The starting design was a helical minibinder of 94 residues, modelled with its first two helices lying against a largely helical surface of the zinc import ATP-binding protein ZnuC from Eubacteriales. All structures and binding outcomes described here were computed, and none was measured.

The target sequence was: MISIENVSVSYGEHVVCSGIGAEIRQGDRVCLSGPNGCGKSSVLKLILGEKLSHTGNVKVGSGIKFSYVSQDTSFLKGSLKEIALEYELDESLFKTLLRKLDIGRGQFDQDVSQYSAGQKKKVLLAKSLCERAHIYVWDEPLNYIDILSRIQIEELILKYHPTMIFVEHDEAFRERVATKTVDQW

The starting binder sequence was: QSRKELRRRAKQQAYIVVYRNLKDIAENGGARAGAAAARALRKLKRRIRRDEAEDDDGEFDFDELDAILADDDLGRYRRKIKRNVRKMMARVAQ

Folding the sequences together gives this model.
Amino acid sequence: MISIENVSVSYGEHVVCSGIGAEIRQGDRVCLSGPNGCGKSSVLKLILGEKLSHTGNVKVGSGIKFSYVSQDTSFLKGSLKEIALEYELDESLFKTLLRKLDIGRGQFDQDVSQYSAGQKKKVLLAKSLCERAHIYVWDEPLNYIDILSRIQIEELILKYHPTMIFVEHDEAFRERVATKTVDQW
Amino acid sequence: QSRKELRRRAKQQAYIVVYRNLKDIAENGGARAGAAAARALRKLKRRIRRDEAEDDDGEFDFDELDAILADDDLGRYRRKIKRNVRKMMARVAQ
Repeated sequence: MISIENVSVSYGEHVVCSGIGAEIRQGDRVCLSGPNGCGKSSVLKLILGEKLSHTGNVKVGSGIKFSYVSQDTSFLKGSLKEIALEYELDESLFKTLLRKLDIGRGQFDQDVSQYSAGQKKKVLLAKSLCERAHIYVWDEPLNYIDILSRIQIEELILKYHPTMIFVEHDEAFRERVATKTVDQW
Repeated sequence: QSRKELRRRAKQQAYIVVYRNLKDIAENGGARAGAAAARALRKLKRRIRRDEAEDDDGEFDFDELDAILADDDLGRYRRKIKRNVRKMMARVAQ
């Protein structure tokens, strides 16, 4: 369980958001919906435990493990095998998911730093899907993702019912996937 | 630019609606309609890949949709799919 009550986040004197409330219970798929720059990513980072200047209450249940898909993918490097080893992923499952997302076997040994932005995002999504976590935190996961791959991701979410909080602008994705929307920004 | 972005979003949503409807028919429809839906899905996937490869931000083409859904074995599903597409595109335009 995660609870945020009357939360405001600031960077120095700049307040990026205020009065944000949300609750995440097991089985919830919570979408943060609002304009670009309204503090959605800052709220996700706060939930993940980053030390950000804020007011209000943030409560994260004891022992909760997160799986995070960030907007930034620049930290991804090394082969898929090396990434699977680093993050303790089932390599076979990881590669199977990437093939479903149209990453060809010919790229598997290539250093991921050379992948396109969309391919890097697919690697990060597949990594997250391989991780055992209590809560999945996805920050604009469908940026740069082709239509057919996003359909596969939607089907996986609906099949496995993860507890998650995410930021996504795609109305069809939100309507199909979210159980609750926070849109008070 | 915001009108170009709305067109892109509407087109993307339209493709997703068509895909989902056809997949449901392919998996849960009768033998004839299911086979027709599977064929239409192959046509749809090629169209989507073409549009993305060409970075085509044009409006969703209902004539192309009619061509994708031309198989007579789809029967009344053809009208149902088109209705669902129009509903979703109207919602995106709001």

The binder's Gln12, Ile16 and Tyr19 on helix 1, with Lys45, Ile48, Arg49 and Glu52 on helix 2, covered a hydrophobic patch formed by target Ile147, Leu148 and Ile151. Acidic target residues lay alongside. Binder Gln13 hydrogen-bonded to target Asp170, while salt bridges joined binder Arg20 and Lys23 to target Glu154 and Glu155, respectively.

Against the starting design, K4R, R47K and R91K were predicted to leave binding about unchanged. Binder positions 4 and 47 had no lasting contact with the target. On helix 4, Arg91 had bridged target Glu171 and Glu175, whereas lysine kept the charge but paired only with Glu175. The starting design remained the current lead.

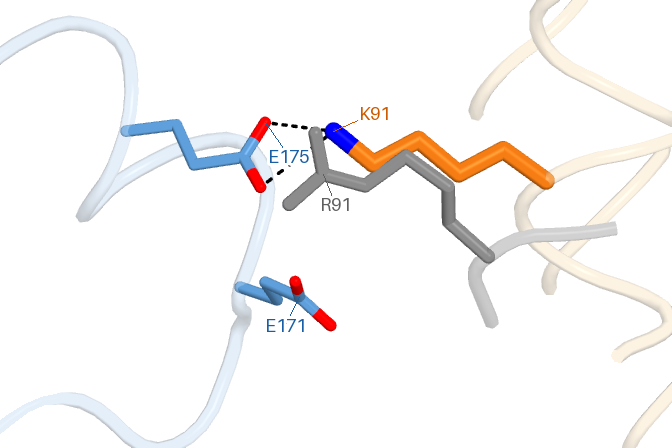
R91K is shown beside target Glu171 and Glu175, with the old side chain gray, the new one orange and target residues blue. Each close-up shows one of several predicted models, with close polar atoms joined by dashes; only those that persist from model to model count as bonds in the text.

The next variant carried Q13I, I16Y and I48S, which were computed to be strongly destabilizing for binding. No reliable pose emerged, so any explanation rested on the former contacts. Isoleucine could not reproduce the hydrogen bond from Gln13 to target Asp170, tyrosine may have crowded the site beside target Arg150 and Ile151, and serine offered little to target Ile147 and Leu148.

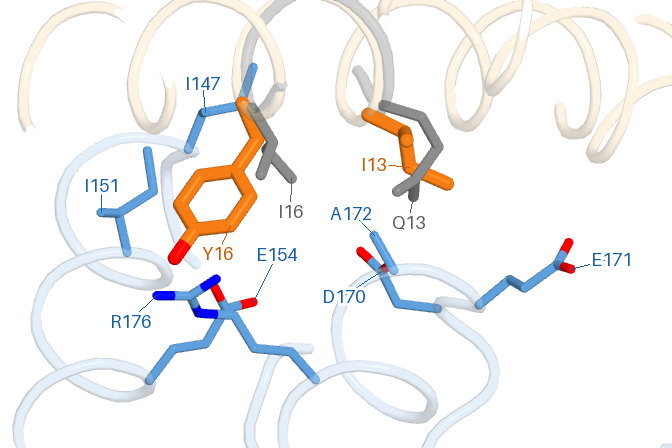
I16Y and Q13I are overlaid on the earlier pose, with target Ile147, Ile151, Glu154 and Asp170 among the residues drawn.

The binder bearing Q12E, Y15D and M89I was predicted to engage the target far less tightly than the current lead. It could not be placed with confidence. Gln12 had rested on target Ile147, Tyr15 had grazed it, and Met89 had lacked a steady partner. Added charge beside a hydrophobic residue may have been costly, although the individual effects were unresolved.

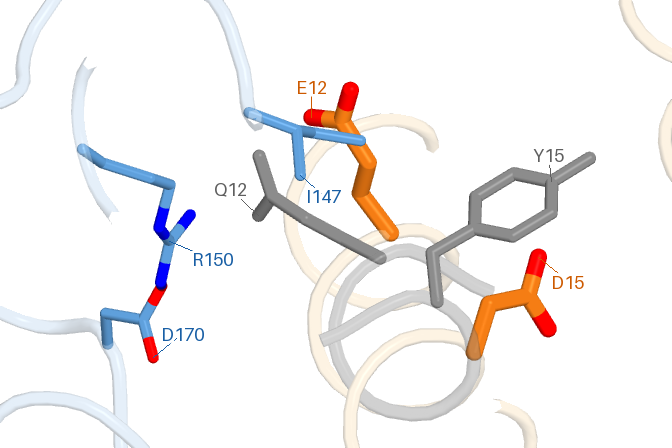
Q12E and Y15D are overlaid on the earlier pose near target Ile147, Arg150 and Asp170.

With Q12E, K87R and R91K, the binder was expected to stick better than the current lead. Glu12 still lay on target Ile147 and added a salt bridge to target Arg150, which binder Ile16 ceased to touch. Binder Gln13 gained packing against target Asp170 and Glu171 and a hydrogen bond to the latter's backbone. Arg87 made no persistent contact, and Lys91 bridged only target Glu175. Glutamate, similar in shape to glutamine but complementary to arginine in charge, was a plausible but unisolated source of the gain, which cast suspicion on Y15D in the preceding variant. All three mutations were carried forward.

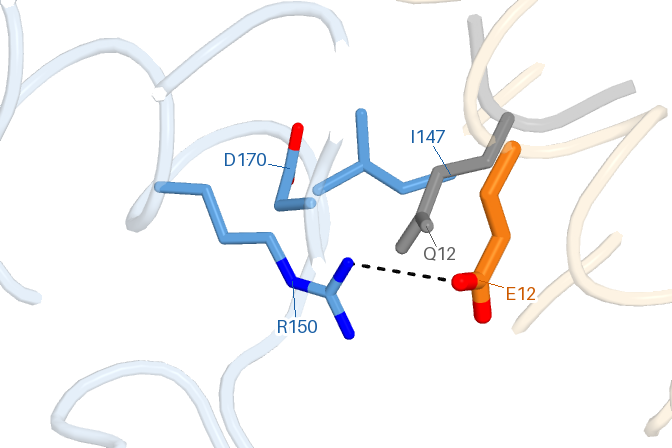
Q12E is shown with target Ile147, Arg150 and Asp170.

Against this new lead, R8K and K11R were predicted to yield a better binder. Neither helix 1 position touched the target steadily before or after, so the contacts did not explain the improvement. Both mutations were retained.

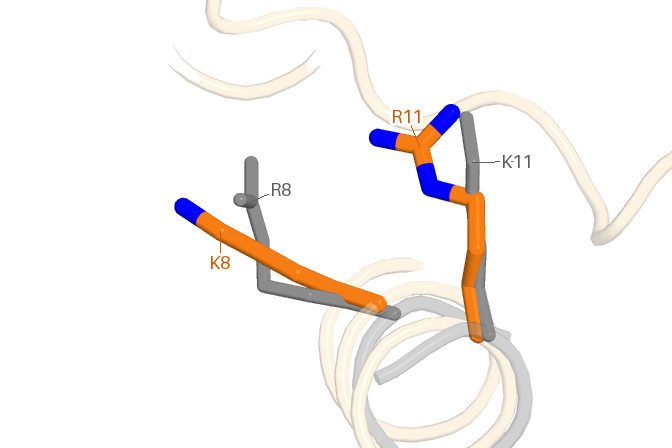
R8K and K11R are shown with no target residue near enough to draw.

For E12Y, K45E and K91R, the computed verdict was a large destabilization of binding. Tyr12 lay against target Ile147 and Arg150 without the salt bridge, Glu45 kept the contact with target Leu148, and Arg91 did not retain the pairing with target Glu175. The pose shifted, and binder Gln13 lost its hydrogen bonds to target Asp170 and the backbone of Glu171 and Ala172. The Glu12 bridge may therefore have helped hold helix 1 in register.

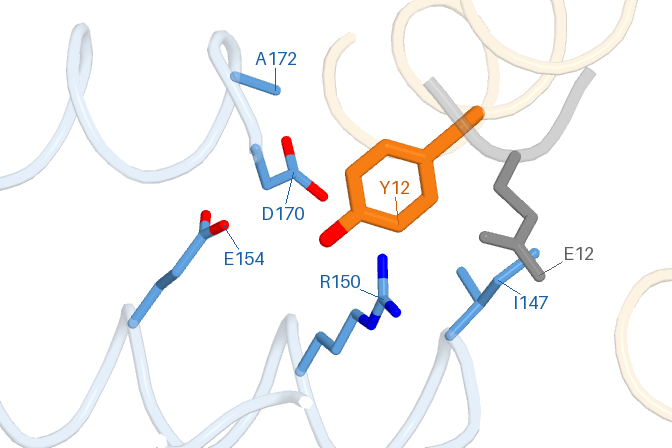
E12Y is shown with target Ile147, Arg150, Glu154, Asp170 and Ala172.

A variant bearing Y15M and E52I was modelled as engaging the target much less tightly than the current lead. Met15 still met target Ile147. Glu52 had packed against target Asp146 and Ile147 and hydrogen-bonded to the Ile147 backbone, whereas isoleucine only brushed them. Packing of binder Glu12 on target Ile147 and binder Tyr19 on target Leu148 also disappeared. The backbone bond was probably worth more than relief from the like charge of Asp146.

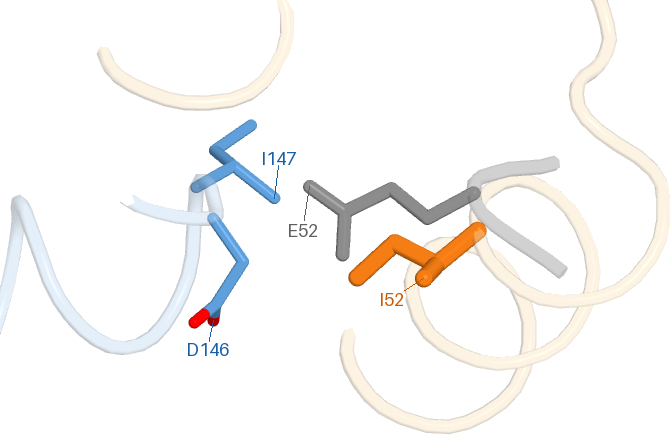
E52I is shown beside target Asp146 and Ile147.

The binder with E12N and R20A was predicted to adhere far worse than the current lead. Its placement was uncertain. The shorter, neutral asparagine could not form the salt bridge to target Arg150, and alanine presumably gave up the packing that binder Arg20 had made on target Arg176 despite their shared charge.

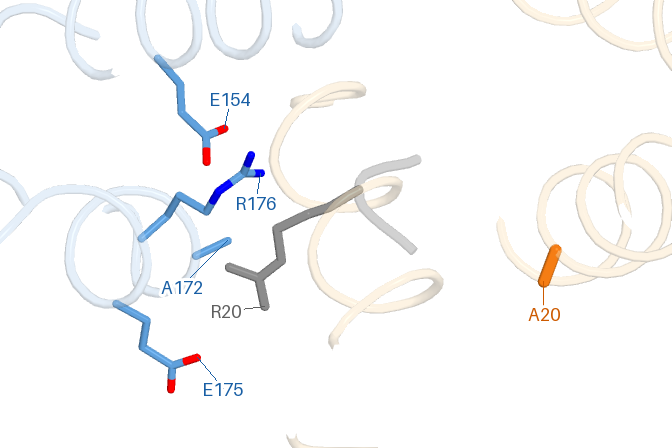
R20A is overlaid on the earlier pose with target Glu154, Ala172, Glu175 and Arg176.

Relative to the current lead, R42A, K45E and R79K were predicted to improve the binder. Positions 42 and 79 had no stable target contact, and Glu45 leaned on target Leu148 as lysine had. One turn along helix 2, binder Arg49 gained a salt bridge to target Asp102. Reduced positive charge nearby may have helped position that arginine, although no single mutation could be credited. This variant became the current lead.

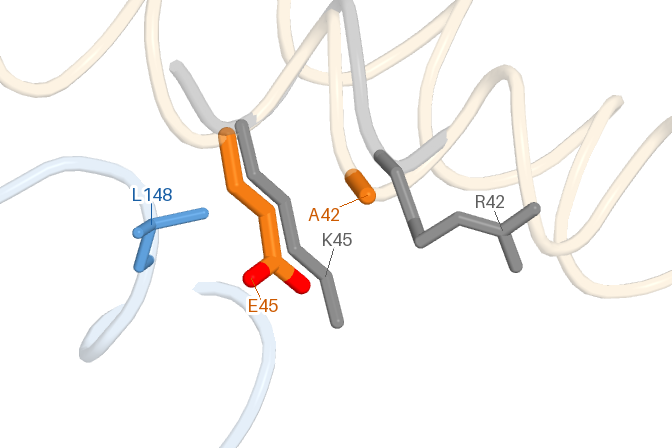
K45E and R42A are shown with target Leu148.

The combination of Y19E, E45K and R49K was computed to be severely destabilizing for binding. The binder adopted a different pose in which none of these positions held a steady contact. All three had touched target Leu148, with Tyr19 also covering target Ile151 and Arg49 bridging target Asp102. Replacing an aromatic ring with a carboxylate over this hydrophobic patch was a likely contributor.

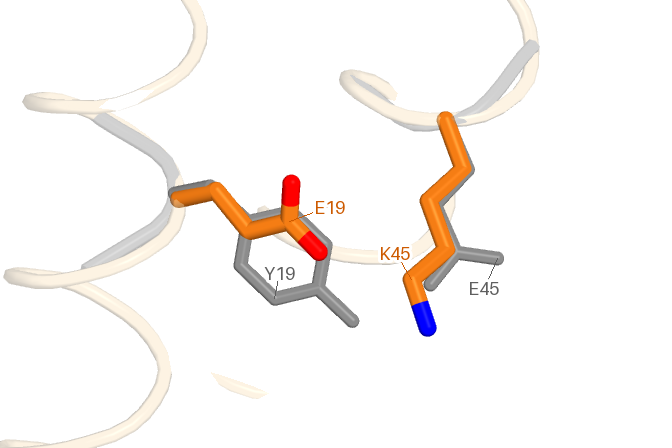
Y19E and E45K are shown with the old binder laid onto the new pose and no target residue close enough to draw.

The binder bearing Q1M, K23L and K43R was expected to engage the target far more loosely than the current lead. Positions 1 and 43 made no regular contact. Leu23 preserved packing against target Glu155 but lost the salt bridge, and a bridge that binder Lys91 made to target Glu171 in the lead also vanished. Position 23 thus appeared to need charge as well as bulk.

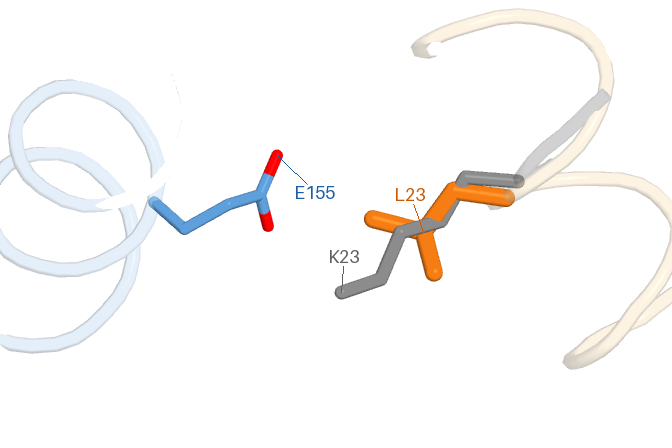
K23L is shown beside target Glu155.

With Q1M and R47L, the binder was predicted to stick about as well as the current lead. Neither the terminal residue nor position 47 on helix 2 engaged the target consistently, and the mutations were not kept. The apparent tolerance of Q1M strengthened the case against K23L in the previous variant.

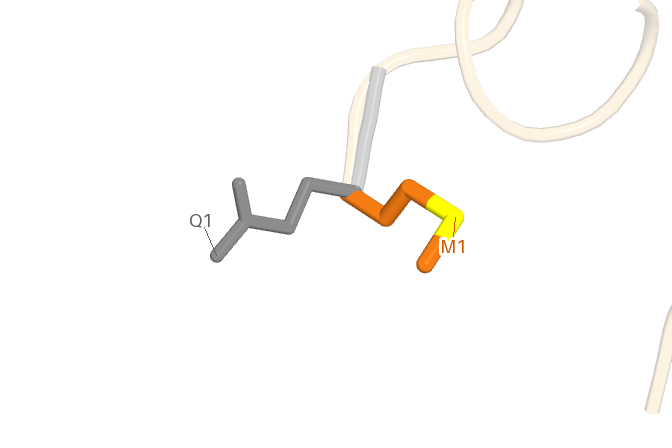
Q1M is shown with no target residue within drawing distance.

Against the current lead, Q13R, Y19F and K23R were predicted to produce a much poorer binder. No dependable pose was obtained. Phenylalanine preserved the ring that had covered target Leu148 and Ile151, and Arg23 preserved the charge facing target Glu155. Q13R was the least conservative change and may have disrupted the hydrogen bonds to target Asp170, Glu171 and Ala172, although its companions could not be excluded.

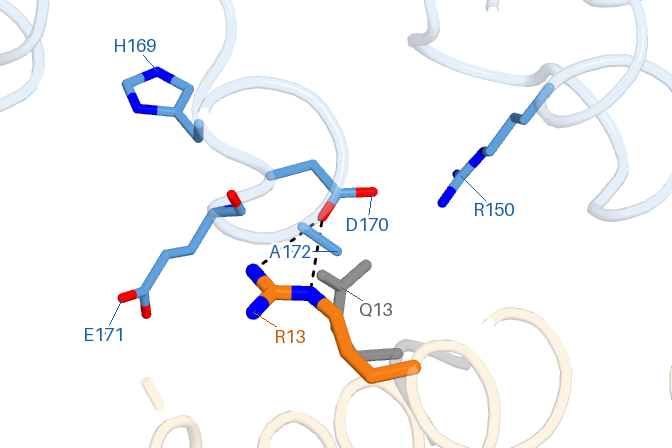
Q13R is shown with target Arg150, His169, Asp170, Glu171 and Ala172.

For Q13Y, R20S and K91A, the prediction was a large destabilization of binding. The complex could not be modelled confidently. Tyrosine was unlikely to fit the hydrogen bonds of Gln13. Serine was probably too short to replace Arg20, which in the lead bridged target Glu154, bonded to the Ala172 backbone and touched Arg176. Alanine could not pair with target Glu171 or Glu175.

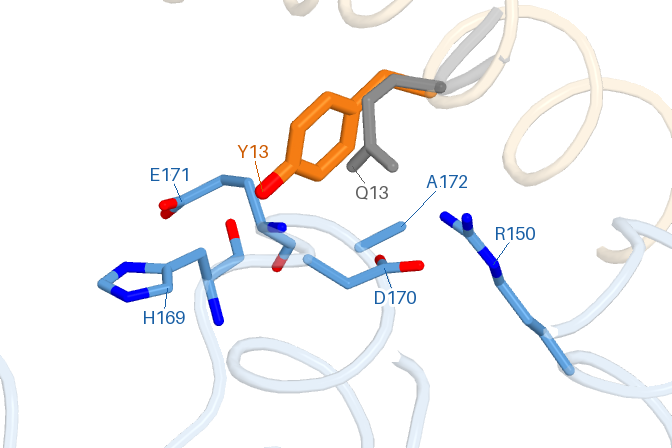
Q13Y is overlaid on the earlier pose with target Arg150, His169, Asp170, Glu171 and Ala172.

The binder bearing V18A and R47L was modelled as engaging the target about as tightly as the current lead. Neither position had a sustained target contact before or after, and the lead was left unchanged.

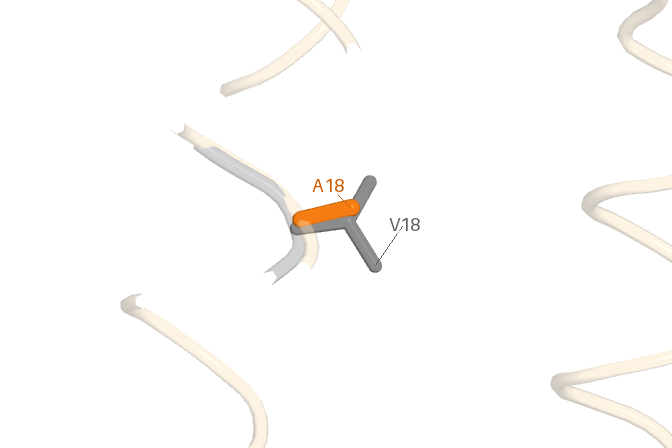
V18A is shown with no target residue near enough to include.

The best design overall combined R8K, K11R, Q12E, R42A, K45E, R79K, K87R and R91K. It was predicted to bind far better than the starting design, through a confidently modelled interface.

Its sequence was: QSRKELRKRAREQAYIVVYRNLKDIAENGGARAGAAAARALAKLERRIRRDEAEDDDGEFDFDELDAILADDDLGRYRKKIKRNVRRMMAKVAQ

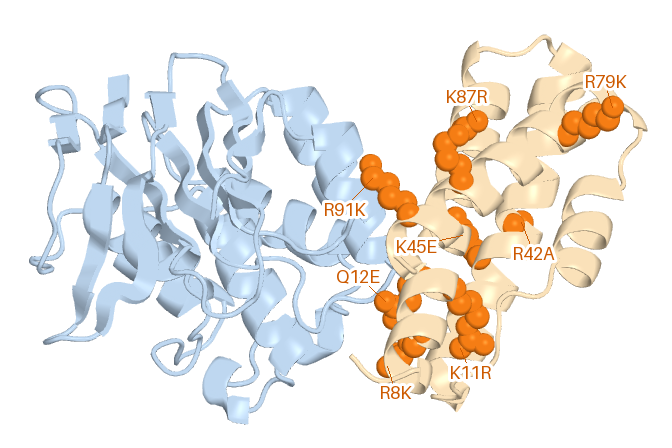
The final complex is shown with the target pale blue, the binder pale orange and side chains that differ from the start as orange spheres.

Taken together, the predictions favored a binder that covered target Ile147, Leu148 and Ile151 with aromatic or aliphatic side chains, here Tyr15, Ile16, Tyr19 and Ile48, while binder Met88 rested on target Glu171 and Ala172. Around this patch they favored complementary charges: glutamate at binder position 12 for target Arg150, and long basic side chains at 20, 23, 49 and 91 for target Glu154, Glu155, Asp102 and the Glu171–Glu175 pair, respectively. Binder Gln13 and Glu52 supplied hydrogen bonds to the target backbone, as did Arg9 at target His169. Because mutations were always tested in groups, these assignments remained inferences. The changes to avoid appeared to be acidic residues at binder positions 15 and 19, bulky or nonpolar replacements for Gln13, small side chains at 20 and 48, and loss of charge at 12, 23 or 52.